# A minibinder against FAD synthase, one change at a time

The surface covered by the binder lay on FAD synthase from Methanomicrobiales. It took in the target's N-terminus, neighboring strands and parts of two helices, mixing hydrophobic side chains with acidic ones and exposed backbone. The binder, 68 residues long, met it with four strands and their loops. All structures and binding effects here came from computation, not measurement.

Target sequence: MIRVVATGTFDILHPGHLWYLEESAKLGDELYVIVARDANIRHKPRPVIPEEQRLVMVAALKPVTHAVLGDLEDMFRPIREIKPDIITLGCNQHFDPETLQKALEKQNIRAQVVRISEHSSSPFTSSRDIVRKIAELTHQRSQTRETKEQRECGAV

Starting binder: MPEYEVVGLIPKDGRYIFIVKEPKSKTRSAVIIKNDELTFFEGDRSKVKKILFRKLSDDEAELRVIAR

Here is the predicted structure of the unmutated complex.
């Protein structure tokens, strides 16, 4: 049995997340997903969706066998418990594959690191893109209402 | 013709999962052989001219990936 671990924040889910998880699942028989803890996210804005809800949503995705929260102190702890053969990185993740591979070897973890290519056909490939689009649409609505109110009131 | 570098092998349950690097890339990709057939290739297959596989034992095998 070949076990694969995928990792990520998985904030507002989008087809890019599903692509990454589907491709990861093709590498083995079981796909475990380690969902990042809110407290451990330092290199980007805090997620919109709390970690417990992100976990529930990821666990429900078709390619996912199991979903777990990451460890607050030791990133390798869930990996040791899962004992994967393969660890996948998405195209937007910080970790350099070779740096992670060397770190795993120092920890006597025999998993192999693989990077999954981005699927370029999706208009939304990050939760940040979705948040930015919502903000743009909200701003446009506010400006349209203000412009309409000014025209309707300006009849003198 | 440039050749992908094989940097890992996971031989398990009748599958050979090779970890490879494209000639100029630092990224790691998977190539899976089962029953002497390619069943998975991560990356752009159009950049590949030829894939050669040789089974040595249940735990050992060789892969060559020749780029265009």
């Amino acid at each position: 049995m070949i076990r694969v671990v995928a990792t990520g924040t998985f904030d507002i889910l989008h087809p890019g997340h599903l692509w990454y998880l589907e491709e990861s699942a093709k590498l083995g028989d079981e796909l475990y997903v380690i969902v990042a803890r809110d407290a451990n996210i330092r290199h980007k804005p805090r997620p919109v969706i709390p970690e417990e809800q992100r976990l529930v949503m990821v666990a429900a995705l078709k390619p996912v066998t199991h979903a777990v929260l990451g460890d607050l102190e030791d990133m390798f702890r869930p990996i040791r418990e899962i004992k994967p053969d393969i660890i996948t990185l998405g195209c937007n993740q910080h970790f350099d594959p070779e740096t992670l591979q060397k770190a795993l070897e120092k920890q006597n973890i025999r998993a192999q690191v693989v990077r999954i290519s981005e699927h370029s056909s999706s208009p939304f490939t990050s939760s940040r893109d979705i948040v930015r689009k919502i903000a743009e649409l909200t701003h446009q609505r506010s400006q349209t209402r203000e412009t309409k109110e000014q025209r309707e009131c300006g009849a003198v | 013709m440039p050749e992908y570098e094989v940097v890992g092998l996971i031989p398990k349950d009748g599958r050979y999962i090779f970890i490879v690097k494209e000639p100029k890339s630092k990224t790691r990709s998977a190539v899976i052989i089962k029953n002497d057939e390619l069943t998975f290739f991560e990356g752009d297959r159009s950049k590949v001219k030829k894939i050669l596989f040789r089974k040595l034992s249940d735990d050992e095998a060789e892969l060559r990936v020749i780029a265009r």

Each step made one change to the current lead, at first the starting binder, and was judged against it.

## Step 1: R15V

We begin with R15V, which was predicted to hurt binding severely. Binder Arg15, on the second strand, had rested against target Ile2 and formed a salt bridge with target Asp29. Valine is short and uncharged, so it could not supply that bridge. The variant could not be placed reliably on the target, however, leaving no new contacts to inspect.

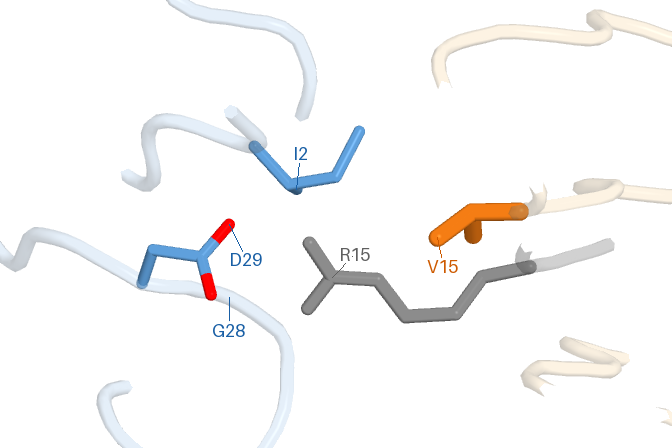
R15V near target Ile2 and Asp29, with the old side chain gray, the new one orange and target residues blue. These views use one predicted model apiece and draw its polar contacts as dashes; the text goes by what most predictions agree on, which may be fewer bonds.

## Step 2: E42T

The E42T variant was built from the starting design and was computed to be much the stronger binder. Binder Glu42, in a loop, had touched target Ile116 and hydrogen-bonded to Ser117, but sat near the like charge of Glu23. Thr42 gave up the hydrogen bonds and nestled against Leu27 and Ile116.

Binder Phe40 also gained contact with target Glu23, while binder Lys12 lost touch with target Met1. Relief of charge repulsion and better hydrophobic contact probably outweighed the losses. This variant became the current lead.

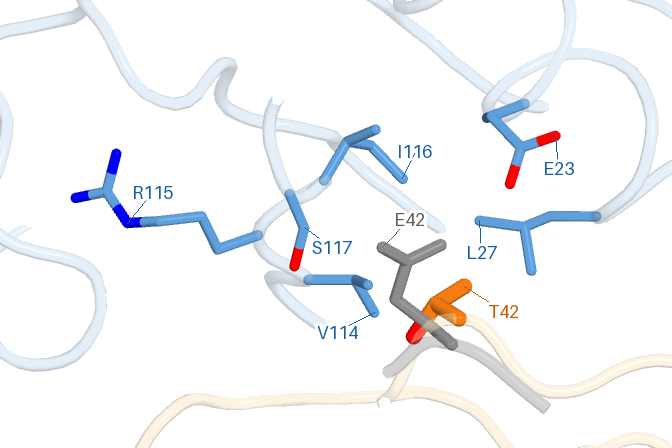
E42T with target Glu23, Leu27, Ile116 and Ser117.

## Step 3: F40V

The binder was altered by F40V, and its predicted grip loosened. On the binder's fourth strand, Phe40 had spread across Glu23, Lys26 and Leu27 of a target helix. The smaller valine reached only Lys26. Although binder Lys12 recovered its contact with target Met1, the broad ring seemed to be worth more, and Phe40 stayed.

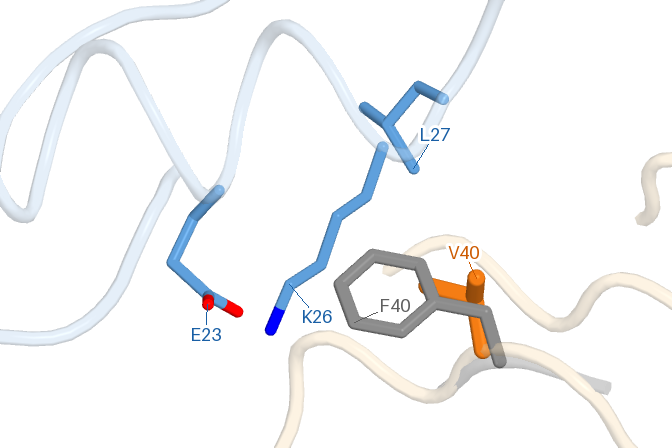
F40V with target Glu23, Lys26 and Leu27.

## Step 4: R28F

Our model estimated that R28F greatly diminished binding. Binder Arg28, on the third strand, had lain along target Pro97, Gln101 and Val113. It formed a salt bridge with Glu98 and hydrogen bonds to Gln101, Gln112 and the Val113 backbone, while its own backbone paired with that of target Arg115.

Phe28 kept the backbone pairing and touched Pro97, Glu98 and Val113. Its ring has no charge or hydrogen-bond donor, and losing the polar network was the likely cost.

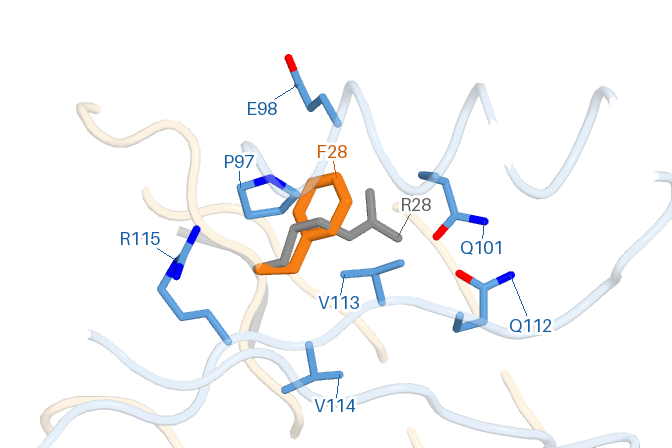
R28F with target Pro97, Glu98, Gln101, Gln112, Val113 and Arg115.

## Step 5: R28W

What was modeled next was R28W, and it appeared to impair binding heavily. Binder Trp28 leaned on target Pro97, Glu98 and Gln101 and retained the backbone pairing with Arg115. Tryptophan can donate a hydrogen bond, but it reproduced neither arginine's side-chain hydrogen bonds nor its salt bridge. A larger ring was apparently no substitute.

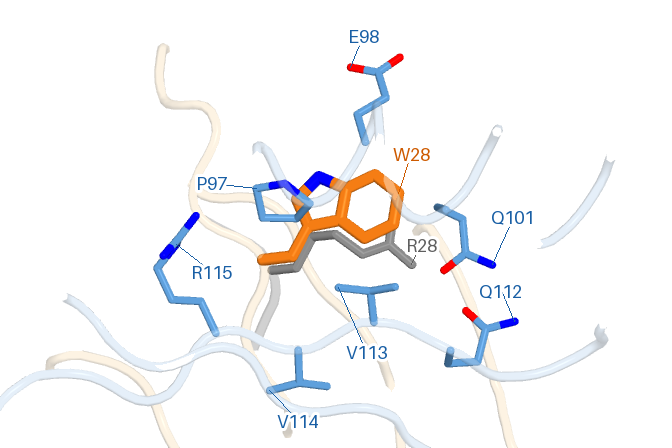
R28W with target Pro97, Glu98, Gln101 and Arg115.

## Step 6: R15A

Taken alone, the R15A variant was expected to bind far less tightly than the current lead. Where binder Arg15 had reached target Ile2 and Asp29, alanine made no lasting contact. Binder Ile10 also slipped from target Asp85. Binder Thr42 gained contacts with target Val114 and Ser117, but these seemingly could not repay the missing salt bridge.

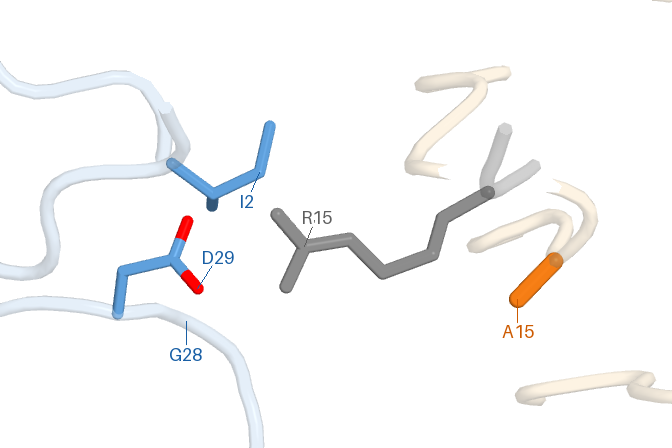
R15A near target Ile2 and Asp29.

## Step 7: K12R

Consider K12R, which was predicted to help binding. Binder Lys12, on the first strand, already touched target Ile2 and formed a salt bridge with Asp85. Arg12 kept these and added a hydrogen bond to the Met1 backbone. Its broad guanidinium group plausibly served an acid and a backbone carbonyl together more easily than lysine's amine could.

Elsewhere, binder Thr42 gained contact with target Val114 and a backbone hydrogen bond to Ser117, while binder Arg15 left target Ile2. The variant, carrying E42T/K12R, became the current lead.

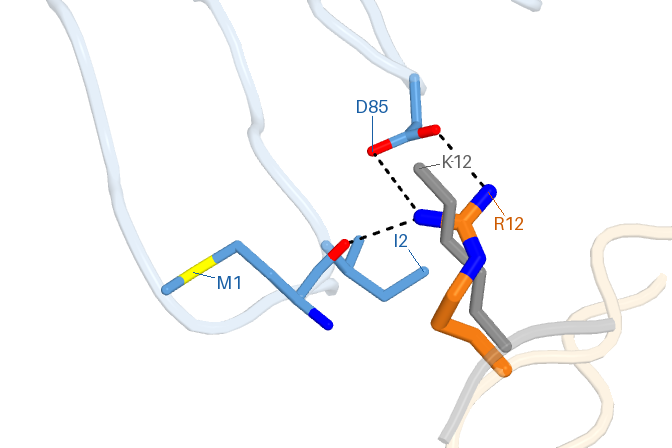
K12R with target Met1, Ile2 and Asp85.

## Step 8: R15N

The R15N variant, built from this new lead, was much the weaker binder in the calculation. Binder Asn15 lost arginine's salt bridge to target Asp29 and found no stable partner. Nearby, binder Asp13 lost its hydrogen bond to the target's Met1 backbone. Polarity without length or charge did not seem sufficient.

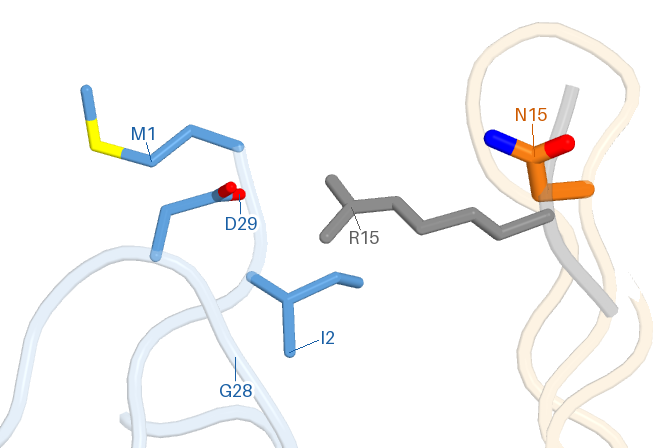
R15N near target Met1, Ile2 and Asp29.

## Step 9: R12H

With R12H, the binder's modeled grip loosened sharply. Binder His12 still touched target Ile2 and hydrogen-bonded to the Met1 backbone, but the salt bridge to Asp85 was gone, as was binder Asp13's bond to Met1. Histidine is shorter than arginine and mostly neutral. The result suggested that bonding to Met1 was not enough without the charge pair.

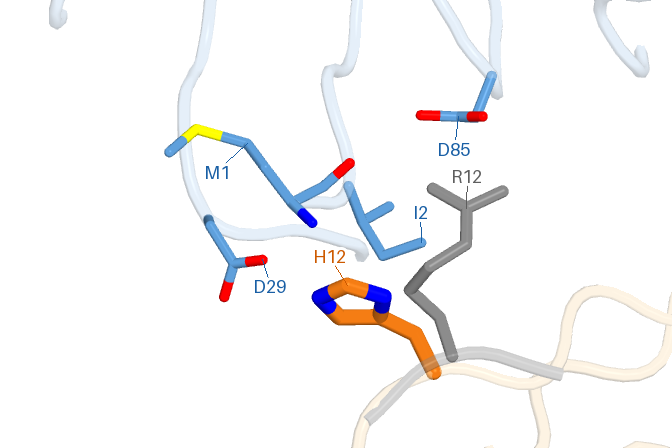
R12H with target Met1, Ile2 and Asp85.

## Step 10: T42N

Our model estimated that T42N diminished binding by a wide margin. Binder Asn42 hydrogen-bonded to target Ser117 and the Arg115 backbone and still touched Ile116, but lost threonine's contacts with Leu27 and Val114. Binder Arg28 also lost its backbone pairing with target Arg115, and binder Ala30 left target Val114.

Binder Phe41 gained contact with target Lys26 and Leu27, so the interface had rearranged. Threonine's methyl group probably suited this hydrophobic patch better than an amide did.

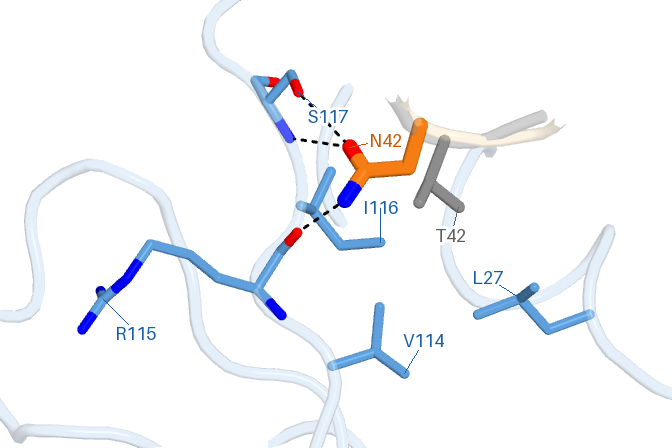
T42N with target Leu27, Val114, Arg115, Ile116 and Ser117.

## Step 11: I32L

The next change modeled was I32L, and it appeared to leave binding about the same. On the binder's third strand, Ile32 had rested on target Leu27, whereas Leu32 only grazed Lys26. Binder Arg15 regained target Ile2, and binder Thr42 lost its bond to target Ser117. These shifts may have balanced out, and Ile32 was retained.

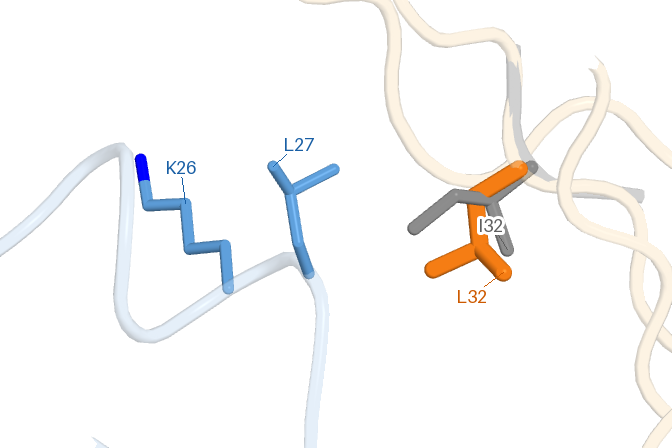
I32L with target Lys26 and Leu27.

## Step 12: I10K

On its own, I10K was predicted to make binding far weaker. Binder Ile10, on the first strand, had fitted against target Asp85, Ile86 and Gln112. The lysine variant gave no trustworthy arrangement of the complex, so its contacts could not explain the result. One possibility was that a flexible, charged side chain fitted poorly against Ile86, despite the acid nearby.

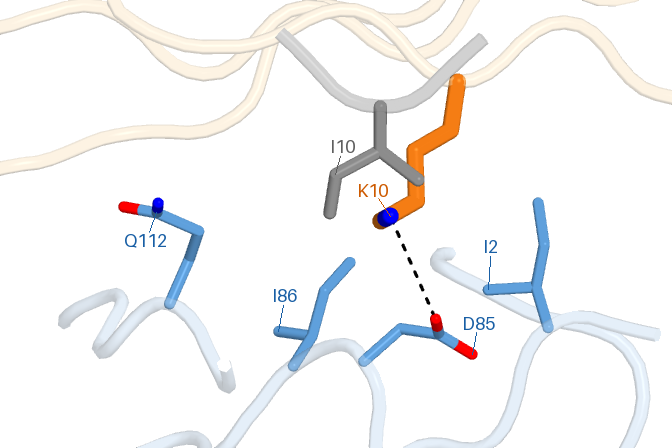
I10K near target Asp85, Ile86 and Gln112.

## Step 13: R15L

Now take R15L, which hurt computed binding badly. Binder Leu15 held no consistent contact in place of the salt bridge to target Asp29. Binder Arg12 and Asp13 also lost their hydrogen bonds to the target's Met1 backbone. Hydrophobic bulk did not replace the charge, and the disturbance seemed to spread to neighboring residues.

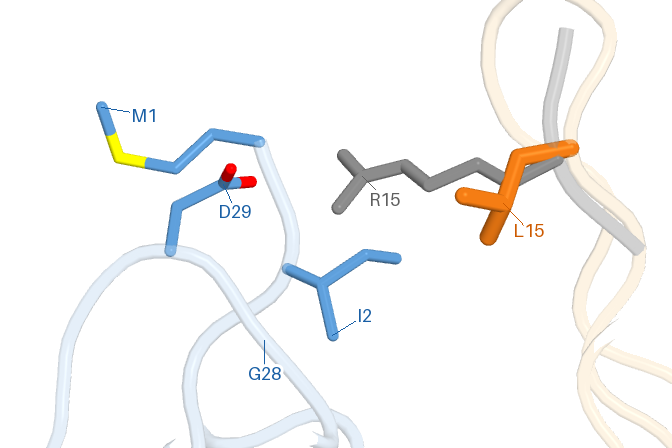
R15L near target Met1, Ile2 and Asp29.

## Step 14: R12L

Built from the current lead, the R12L variant was a much weaker predicted binder. Binder Leu12 lay against target Met1 and Ile2 but could make neither arginine's salt bridge to Asp85 nor its hydrogen bond to Met1. Binder Asp13 lost its bond to Met1 too. Hydrophobic contact apparently met only part of this site's needs.

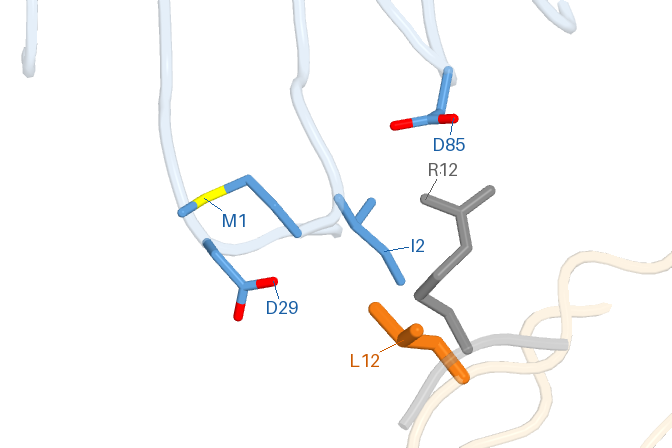
R12L with target Met1, Ile2 and Asp85.

## Step 15: R28Y

The binder was altered by R28Y, and its computed grip slackened greatly. Like phenylalanine, binder Tyr28 touched target Pro97, Glu98 and Val113 and kept the backbone pairing with Arg115. Its hydroxyl restored none of arginine's side-chain hydrogen bonds, and the salt bridge was absent. This again pointed to the guanidinium group as the useful feature.

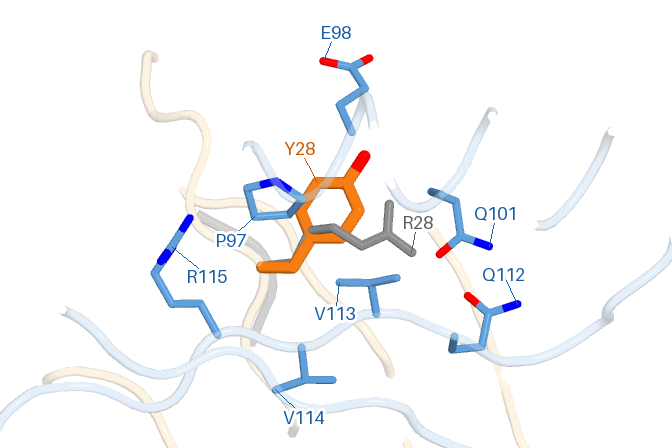
R28Y with target Pro97, Glu98, Val113 and Arg115.

## Step 16: R15T

Our model estimated that R15T strongly diminished binding. Binder Thr15 did not engage the target in any sustained way, and binder Arg12 and Asp13 again lost their hydrogen bonds to target Met1. Threonine is well suited to strands, but like the other replacements here it lacked the reach and charge to pair with target Asp29, the likeliest shared cause.

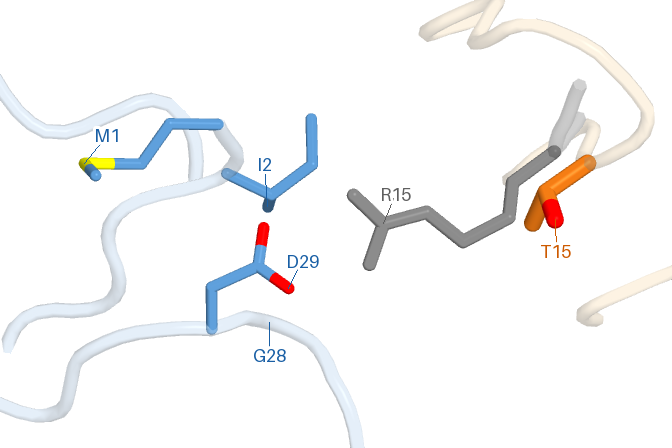
R15T near target Met1, Ile2 and Asp29.

## Step 17: R12V

When R12V was modeled, it appeared to impair binding severely. Binder Val12 touched target Met1 and Ile2 but lost the Asp85 salt bridge and the Met1 hydrogen bond, and binder Asp13 lost its own bond to Met1. As with histidine and leucine, the missing positive charge was the probable reason.

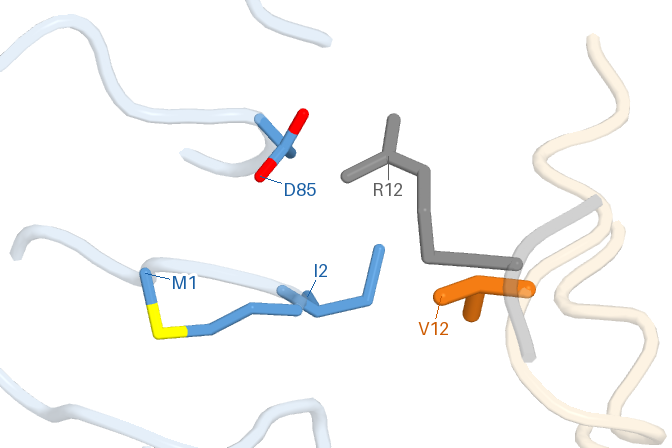
R12V with target Met1, Ile2 and Asp85.

## The resulting design

The best design was E42T/K12R. It was predicted to bind far better than the starting binder, and its interface was modeled with confidence.

Final binder: MPEYEVVGLIPRDGRYIFIVKEPKSKTRSAVIIKNDELTFFTGDRSKVKKILFRKLSDDEAELRVIAR

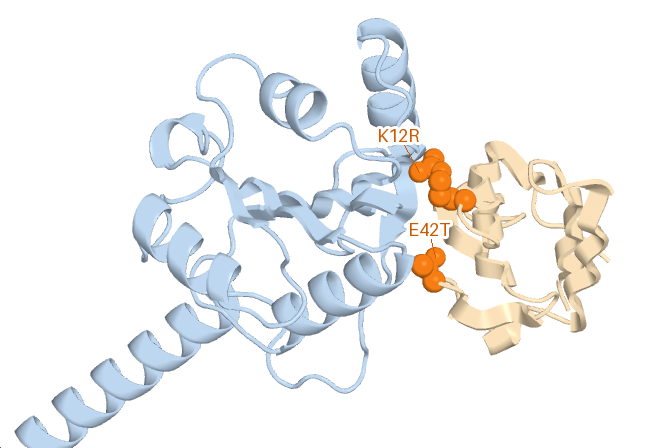
The whole final complex, with the target pale blue, the binder pale orange and the side chains that differ from the start as orange spheres.

## What this target wants from a binder

The predictions favored long, positively charged side chains facing the target's acids: binder Arg12 with Asp85, Arg15 with Asp29, and Arg28 with Glu98 and the polar groups around it. Lysine made the bridge at position 12, but arginine did better. Every neutral replacement tried at these positions was heavily disfavored, whether small, polar, aliphatic or aromatic.

Elsewhere, the predictions favored close nonpolar contact. Binder Phe40 covered the target helix better than valine, and Ile10 was strongly preferred to lysine beside target Ile86. Binder position 42 did best with a compact threonine against target Leu27, Val114 and Ile116, while position 32 accepted isoleucine or leucine. On this evidence, a design should avoid removing the salt bridges, shrinking Phe40, putting lysine at position 10, or placing an acid or amide at position 42 for the sake of its hydrogen bonds.